Target: TerB family tellurite resistance protein, from bacteria

Target sequence: MPPLSELGKFKRLAELFVLAMKVNLTITHEQHQMAIYCLTEYGLSEHQAESFLNSGFEKLERGLIRNPELVMQAVADAFRPRDHGYILSQIQAILETQPITEEVQKFFDRCCEYLYHEM

Starting minibinder: MTLAEARRFVEEVLREAERDPEAADRVELLAQMANGQLHRIDRLRRSGDPEKNARFIEIFRNLLRLVIRALREVRREMRRRARARR

Computed backbone of the complex, before any changes:
């Protein structure tokens, strides 16, 4: 179980995963299970991971995530640069469970801009 | 390519990038991404849900292939630059 002081960064990561799942506006069971699986890589239980994702969905539905890039920046700031590629691999896995549309590609490219300064 | 071969390849490209400042950050990022999929495959094989395991492992293998392809391209760029410097 991660320390209490680190739960805030996993909350932000869960918000980013919610945005990844919603790119094509519908969410499949497979996407949801993939996002849970990725969060458990940090030592969260499946129940904790689901709770973080549900909180992110509520924020999105209430219009509290107005600028997705602020979530991307918050994740980039909260995690070390050596973790950014790992997070991108998680985003890839979540995005792979849905059709690869122009919107999916744009979302991934935007994540790369924030999680990788110089390409 | 086996998982062991993929790990060795990633390590080889990282070593080559030590001598190529233009590629170093990109190779580090791609290596992190490849290692993420490799870790995910290993972890899932231990967990024991055969139906979910098969589908997710196929996803991770496909993503690993894409990242390995990108690393091969960067290695070709690094080798071209190394030849031009000689």
């Amino acid at each position: 179980m991660p320390p209490l002081s680190e739960l805030g960064k996993f909350k932000r990561l869960a918000e980013l995963f919610v945005l990844a799942m919603k790119v094509n506006l519908t969410i499949t069971h497979e996407q949801h299970q993939m996002a849970i699986y990725c969060l458990t890589e940090y030592g969260l239980s499946e129940h904790q991971a689901e709770s973080f994702l549900n909180s992110g969905f509520e924020k999105l539905e209430r219009g509290l995530i107005r600028n997705p890039e602020l979530v991307m920046q918050a994740v980039a700031d909260a995690f070390r640069p050596r973790d950014h590629g790992y997070i991108l691999s998680q985003i890839q896995a979540i995005l792979e469970t849905q059709p690869i549309t122009e919107e999916v590609q744009k979302f991934f490219d935007r994540c790369c801009e924030y999680l990788y300064h110089e390409m | 390519m086996t998982l062991a071969e993929a790990r060795r390849f990633v390590e080889e490209v990282l070593r080559e990038a030590e001598r190529d400042p233009e590629a170093a950050d990109r190779v580090e990022l791609l290596a992190q991404m490849a290692n993420g999929q490799l870790h995910r495959i290993d972890r899932l094989r231990r967990s024991g849900d055969p139906e979910k395991n098969a589908r997710f492992i196929e996803i991770f293998r496909n993503l690993l292939r894409l990242v390995i392809r990108a690393l091969r391209e960067v290695r070709r760029e690094m080798r071209r630059r190394a030849r031009a410097r000689r």

All structures here are predictions, and effects on binding are judged from them rather than measured.

## Variant 1

The binder's Met33 touches target Gly85, Leu88 and Gln92, its Arg40 forms a salt bridge with target Glu41, and its Ile59 meets target Met34 and Glu96. What happens with asparagine in place of Met33 and tyrosine in place of both Arg40 and Ile59?

Result: The variant ranks far lower, with no reliable pose. Losing the salt bridge or methionine's packing could be responsible.

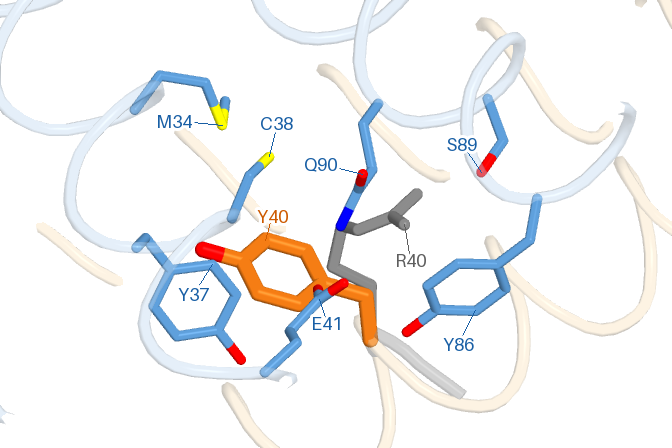
Tyrosine in place of Arg40, overlaid on the earlier pose near target Tyr37 and Glu41, with the old side chain gray, the new orange and target residues blue. These views use one predicted model apiece and draw its polar contacts as dashes; the text follows the consensus of the predictions, so the two can differ.

## Variant 2

Binder Arg43 hydrogen-bonds to target Thr40, Leu44 rests on target Tyr37, and Phe56 covers target Glu30, Gln33 and Met34. How do methionine, valine and tyrosine fare in their respective places?

Result: The variant scores below the parent sequence. Valine still meets Tyr37 and tyrosine shifts toward it, while methionine loses the Thr40 bonds, a plausible cost.

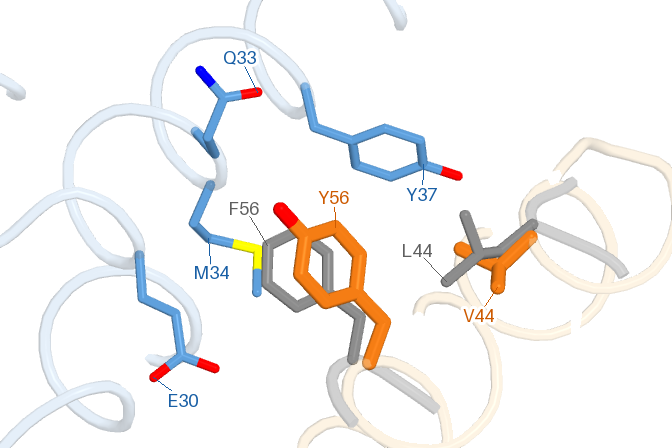
Tyrosine and valine in place of Phe56 and Leu44, near target Met34 and Tyr37.

## Variant 3

Binder Lys52, in a loop, grazes target Gln33, while Asn53 and Leu66 make no steady contact. What about phenylalanine in place of Lys52 and arginine in place of the other two?

Result: This ranks higher and becomes the parent sequence. Phe52 lies against target His29, Glu30 and Gln33, Arg66 pairs with target Glu96, and Arg53 stays free. The added packing and charge pairing may both help.

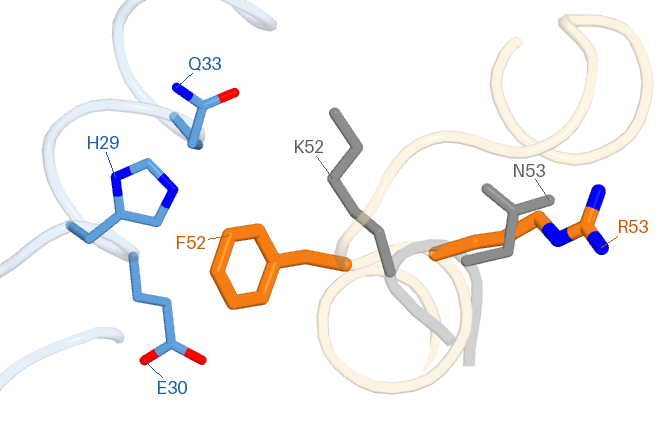
Phenylalanine and arginine in place of Lys52 and Asn53, near target His29, Glu30 and Gln33.

## Variant 4

Binder Phe52, Phe56 and Phe60 span the target from His29 to Tyr37. What follows from lysine, arginine and alanine in their respective places?

Result: Binding is predicted to weaken sharply. Lysine hydrogen-bonds to target Gln33 and arginine meets target Met34 and Tyr37, but alanine loses contact. Too much nonpolar surface has probably gone at once.

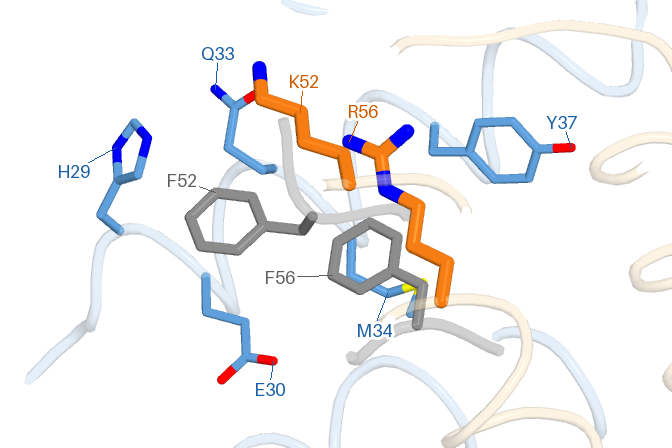
Arginine and lysine in place of Phe56 and Phe52, near target Gln33 and Met34.

## Variant 5

Binder Arg43 bonds to target Tyr37 and Thr40, Glu51 bonds to target His29, and Phe60 touches target Met34, Tyr37 and Ala93. What if tyrosine stands in place of Arg43 and Phe60, and arginine in place of Glu51?

Result: The variant scores far below the parent, and its placement is uncertain. Losing Arg43's hydrogen bonds is one possible cause.

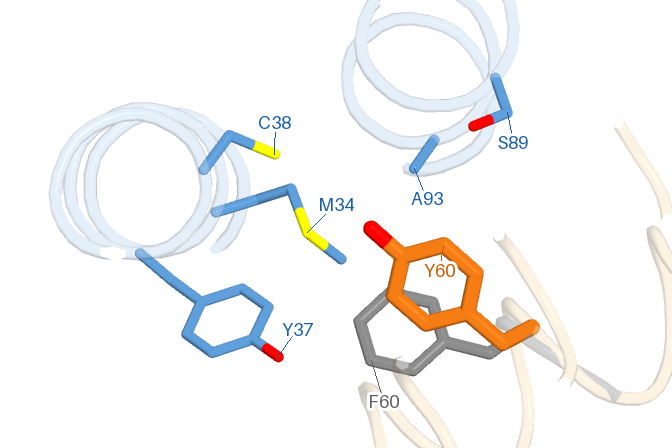
Tyrosine in place of Phe60, near target Met34, Tyr37 and Ala93.

## Variant 6

Binder Arg40 and Arg66 pair with target Glu41 and Glu96, and Phe56 meets target Gln33 and Met34. How does the design fare with tyrosine in place of Arg40 and Phe56, and glutamine in place of Arg66?

Result: It ranks far lower, without a dependable pose. Neutral side chains cannot keep either salt bridge, which may explain the drop.

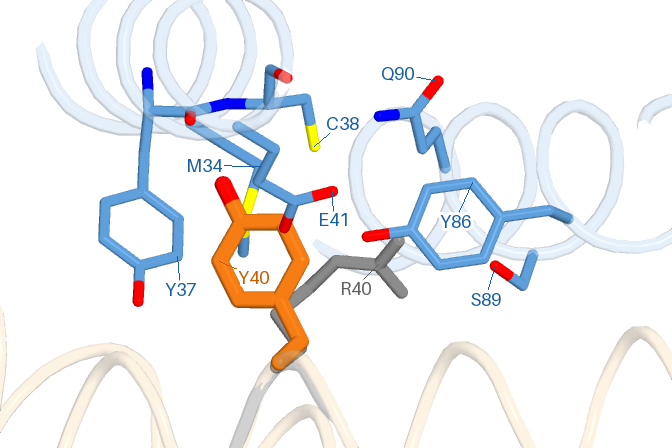
Tyrosine in place of Arg40, overlaid on the earlier pose near target Tyr37 and Glu41.

## Variant 7

Binder Asp25 touches target Tyr116, while Leu44 and Phe60 both touch target Tyr37. What do tyrosine in place of Asp25 and Phe60, and phenylalanine in place of Leu44, do?

Result: The variant scores about level, so the parent stays. Tyr25 also reaches target Met119 and Phe44 keeps the Tyr37 contact, which Tyr60 loses. These positions appear to tolerate large rings.

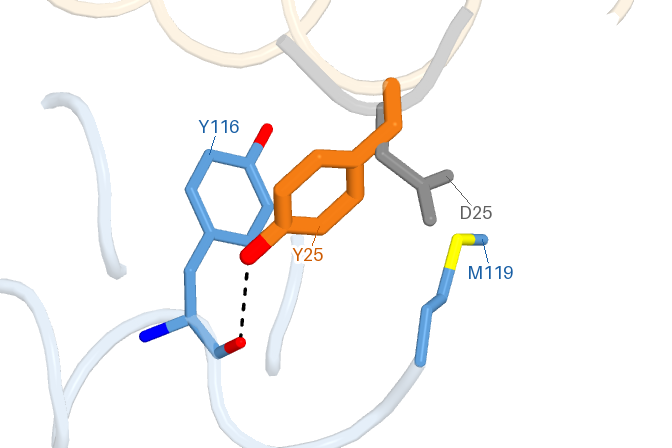
Tyrosine in place of Asp25, beside target Tyr116 and Met119.

## Variant 8

Binder Gln32 hydrogen-bonds to the backbone of target Arg82 and Gly85, while Phe52 and Phe56 share target Gln33. What comes of leucine, lysine and tyrosine in their respective places?

Result: The variant ranks far lower, and the binder shifts. Leu32 meets target Gly85 and Tyr116, Lys52 grazes target Thr40, and Tyr56 bonds to Gln33's backbone. Leucine cannot make glutamine's hydrogen bonds, so an anchor may be lost.

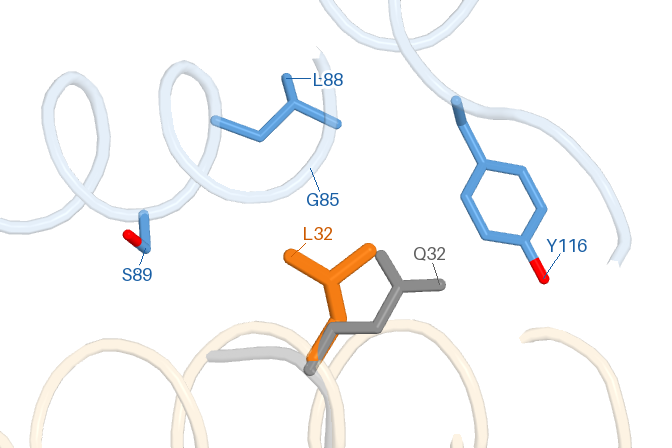
Leucine in place of Gln32 near target Gly85 and Tyr116, with the old binder overlaid on the new pose.

## Variant 9

Binder His39 touches target Tyr86, Phe52 covers the patch by target His29, and Leu63 rests on target Gln92, Ala93 and Glu96. What about tryptophan, asparagine and glutamine in their respective places?

Result: Predicted binding weakens greatly. Trp39 adds contact with target Glu41 and Gln63 bonds to Gln92 and Glu96, though Asn52 nearly loses touch. The contacts do not clearly explain so large a fall.

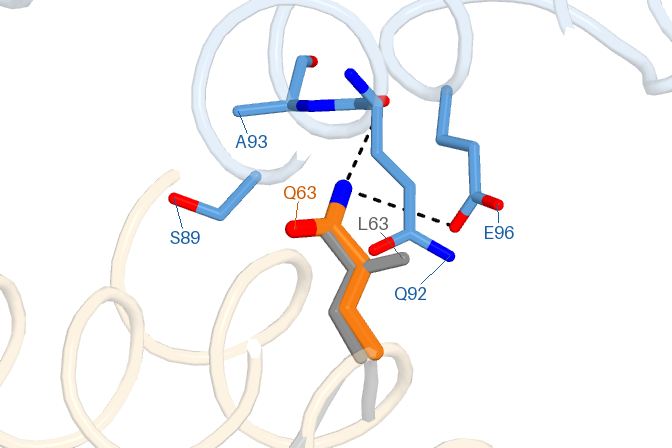
Glutamine in place of Leu63, beside target Gln92, Ala93 and Glu96.

## Variant 10

Binder Gly36 skims target Tyr86 and Ser89, Arg43 bonds to target Thr40, and Phe56 lies on target Met34. What happens with alanine in place of Gly36, histidine in place of Arg43 and tyrosine in place of Phe56?

Result: It scores far below the parent. Alanine meets Tyr86 and tyrosine bonds to the backbone of target Glu30 and Met34, but histidine only brushes target Tyr37. It is probably too short to do arginine's job.

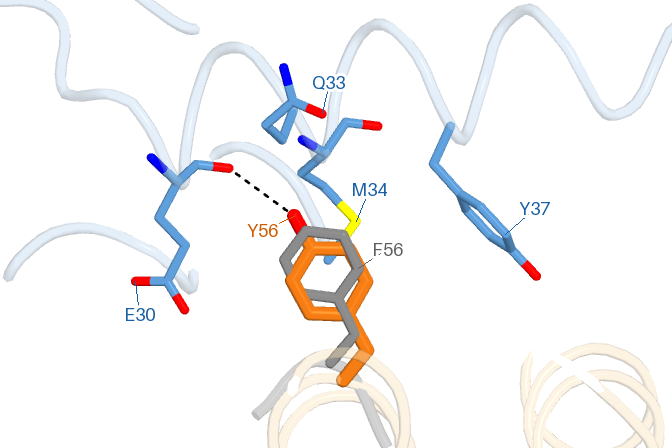
Tyrosine in place of Phe56, near target Glu30 and Met34.

## Variant 11

Binder Asp25 touches target Tyr116, Asp42 has no steady partner, and Phe60 meets target Met34, Tyr37 and Ala93. How do glycine, glutamate and asparagine fare in their respective places?

Result: The variant ranks higher and is the new parent sequence. Gly25 and Asn60 make only faint contact and Glu42 none, while binder Arg40 now reaches target Cys38. Phe60 appears dispensable, but the contacts leave the gain unexplained.

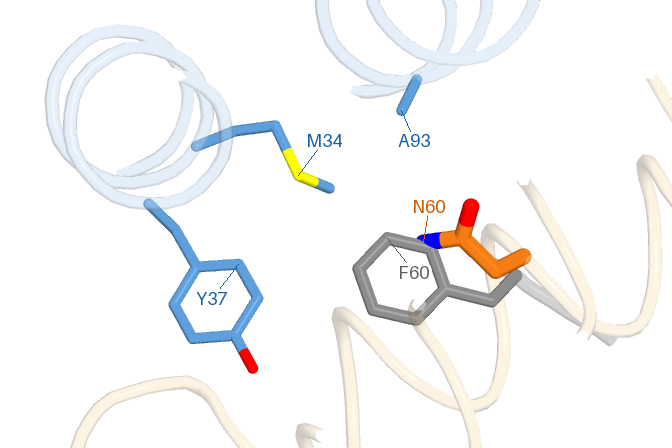
Asparagine in place of Phe60, near target Met34, Tyr37 and Ala93.

## Variant 12

Binder Gln32 bonds to target Arg82 and Gly85, Arg43 bonds to target Tyr37 and Thr40, and Phe56 covers target Met34. What if threonine, phenylalanine and tryptophan take their respective places?

Result: The variant ranks far lower, with no trustworthy pose. Threonine's short reach, phenylalanine's lack of polar groups and tryptophan's bulk are all possible causes.

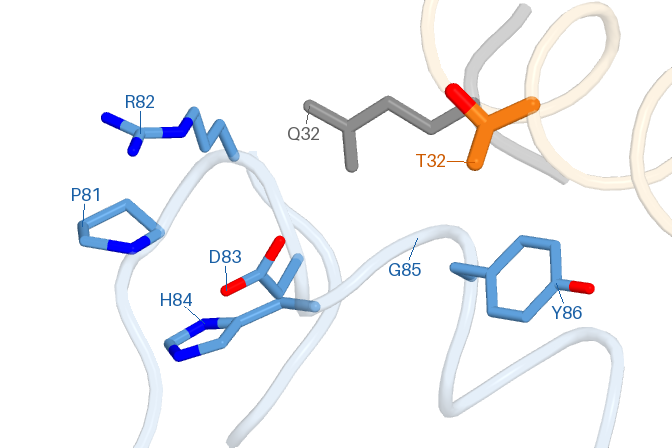
Threonine in place of Gln32, near target Arg82 and Gly85.

## Variant 13

Binder Leu29 touches target Leu88, Gln37 bonds to target Gln92, and Glu73 has no steady contact. What about valine in place of Leu29, histidine in place of Gln37 and threonine in place of Glu73?

Result: Binding is predicted to strengthen, and this becomes the parent sequence. Val29 meets target Tyr116 and His117, and binder Arg26 and Leu30 join it on Tyr116. His37 keeps the Gln92 bond and adds packing there and on target Ser89, while Thr73 stays free. Closer fit at either patch could account for the gain.

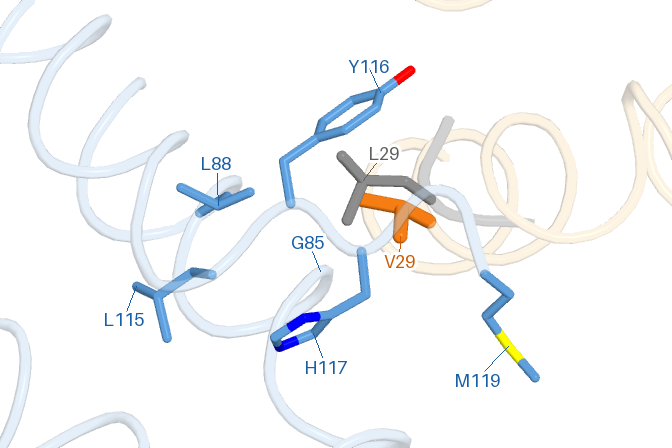
Valine in place of Leu29, near target Leu88, Tyr116 and His117.

## Variant 14

Binder Gly36 lies near target Tyr86 and Ser89, while Phe52 touches target Glu30 and Arg55 forms a salt bridge with it. What do phenylalanine, tyrosine and lysine do in their respective places?

Result: The variant scores far below the parent and yields no reliable pose. Two mutations are conservative, so crowding by the ring at 36 is a reasonable suspect.

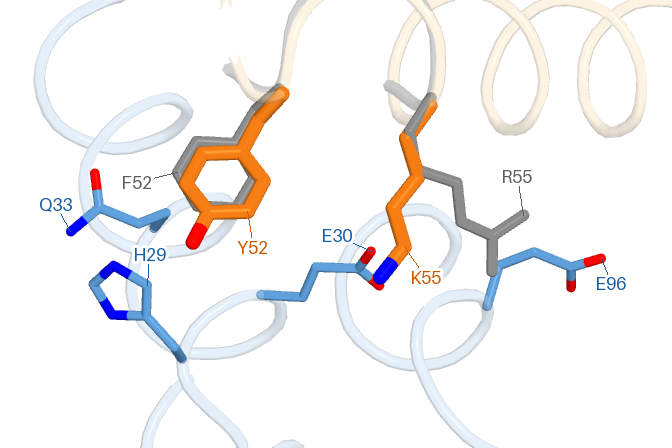
Tyrosine and lysine in place of Phe52 and Arg55, overlaid on the earlier pose near target His29, Glu30 and Gln33.

## Variant 15

Binder Phe52 covers target His29, Glu30 and Gln33, while Arg53 and Asn62 lack steady contacts. What follows from lysine in place of Phe52, glycine in place of Arg53 and arginine in place of Asn62?

Result: The ranking is essentially unchanged, and the parent is kept. Lysine bonds to Gln33, glycine stays free, and Arg62 pairs with target Glu96. The new salt bridge may offset the lost ring.

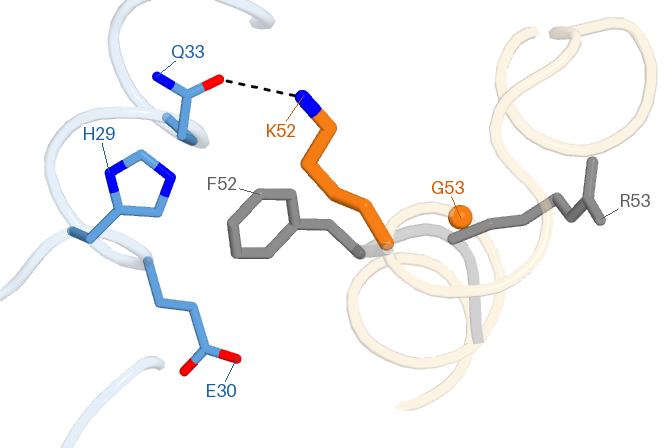
Lysine and glycine in place of Phe52 and Arg53, near target His29, Glu30 and Gln33.

## Variant 16

Binder Arg43 bonds to target Tyr37 and Thr40, Phe56 covers target Glu30, Gln33 and Met34, and Arg66 pairs with target Glu96. How do leucine, histidine and lysine fare in their respective places?

Result: The variant ranks lower. Lysine keeps the salt bridge, but leucine loses Thr40 and histidine loses Gln33, making those two mutations the likelier causes.

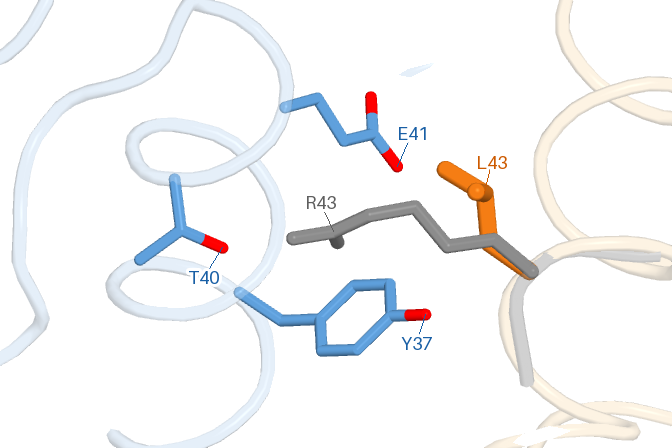
Leucine in place of Arg43, beside target Tyr37, Thr40 and Glu41.

## Variant 17

Binder His39 touches target Tyr86, Phe56 spans target Glu30, Gln33 and Met34, and Val67 grazes target Gln92. What happens with proline, leucine and tyrosine in their respective places?

Result: Predicted binding is much weaker. Tyr67 bonds to Gln92, but binder His37 no longer does. Leucine retains only Met34, and proline loses contact and probably strains its helix.

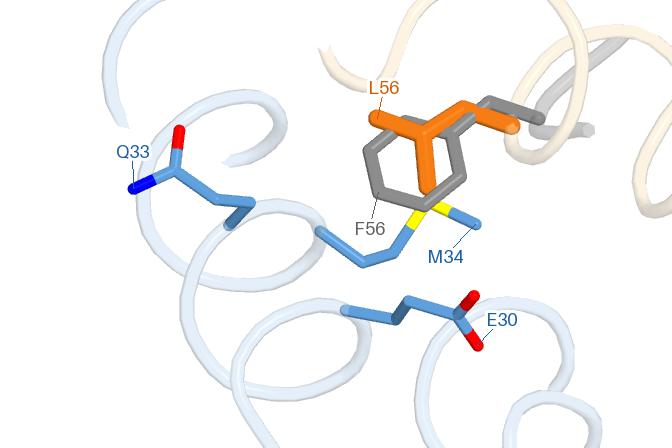
Leucine in place of Phe56, near target Glu30, Gln33 and Met34.

## Variant 18

Binder Glu51 brushes target His29, while Arg55 and Arg66 pair with target Glu30 and Glu96. What about aspartate in place of Glu51, threonine in place of Arg55 and glutamine in place of Arg66?

Result: The variant scores far below the parent and adopts a different pose. Asp51 and Thr55 make no steady contact, and Gln66 skims target Gly85 and Met119. The lost salt bridges probably helped orient the binder.

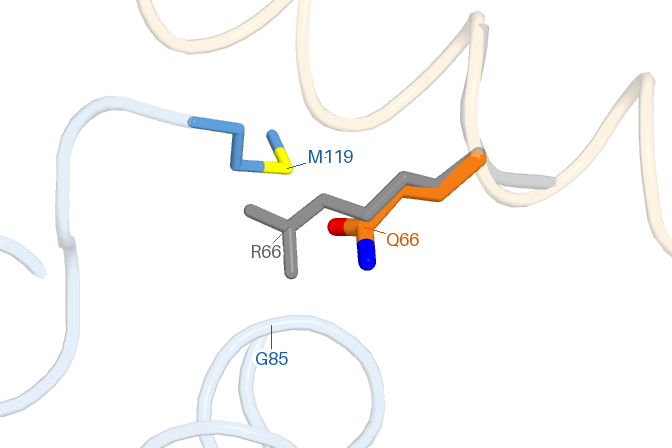
Glutamine in place of Arg66 near target Gly85 and Met119, with the old binder overlaid on the new pose.

## What the predictions favor

The best design is variant 13, which also carries the mutations of variants 3 and 11. It ranks far above the start, with a confidently predicted interface.

Final sequence: MTLAEARRFVEEVLREAERDPEAAGRVEVLAQMANGHLHRIERLRRSGDPEFRARFIEINRNLLRRVIRALRTVRREMRRRARARR

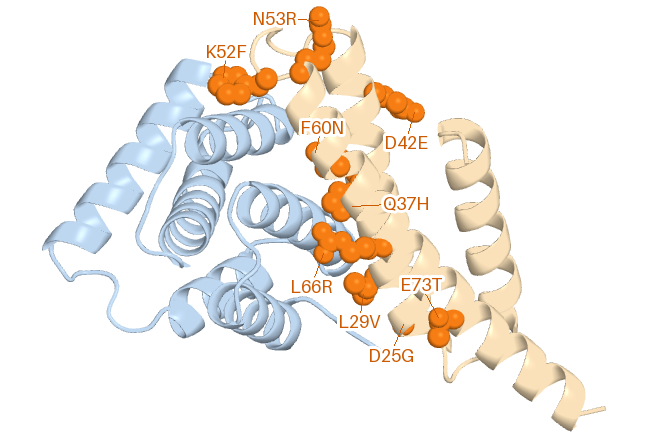
The final complex, with the target pale blue, the binder pale orange and side chains that differ from the start as orange spheres.

Because mutations came in groups, each position's role is inferred. The predictions favor positive charges facing the target's glutamates: binder Arg40 at Glu41, Arg55 at Glu30 and Arg66 at Glu96. They also favor long polar side chains that hydrogen-bond, with binder Gln32 reaching the backbone of target Arg82 and Gly85, and Arg43 reaching target Tyr37 and Thr40. Binder His37 both bonds to and rests on target Gln92.

For packing, they favor binder Phe56 on target Met34, Met33 by target Leu88, Leu63 by target Ala93, and Val29 and Leu30 on target Tyr116. Phe52 suits the patch by target His29 but seems replaceable, and binder positions 25 and 60 accept varied side chains.

Every variant replacing binder Gln32, Arg40, Arg43 or Phe56 ranks lower. The predictions also argue against neutralizing the salt bridges, enlarging binder Gly36 or putting proline into the contact helix.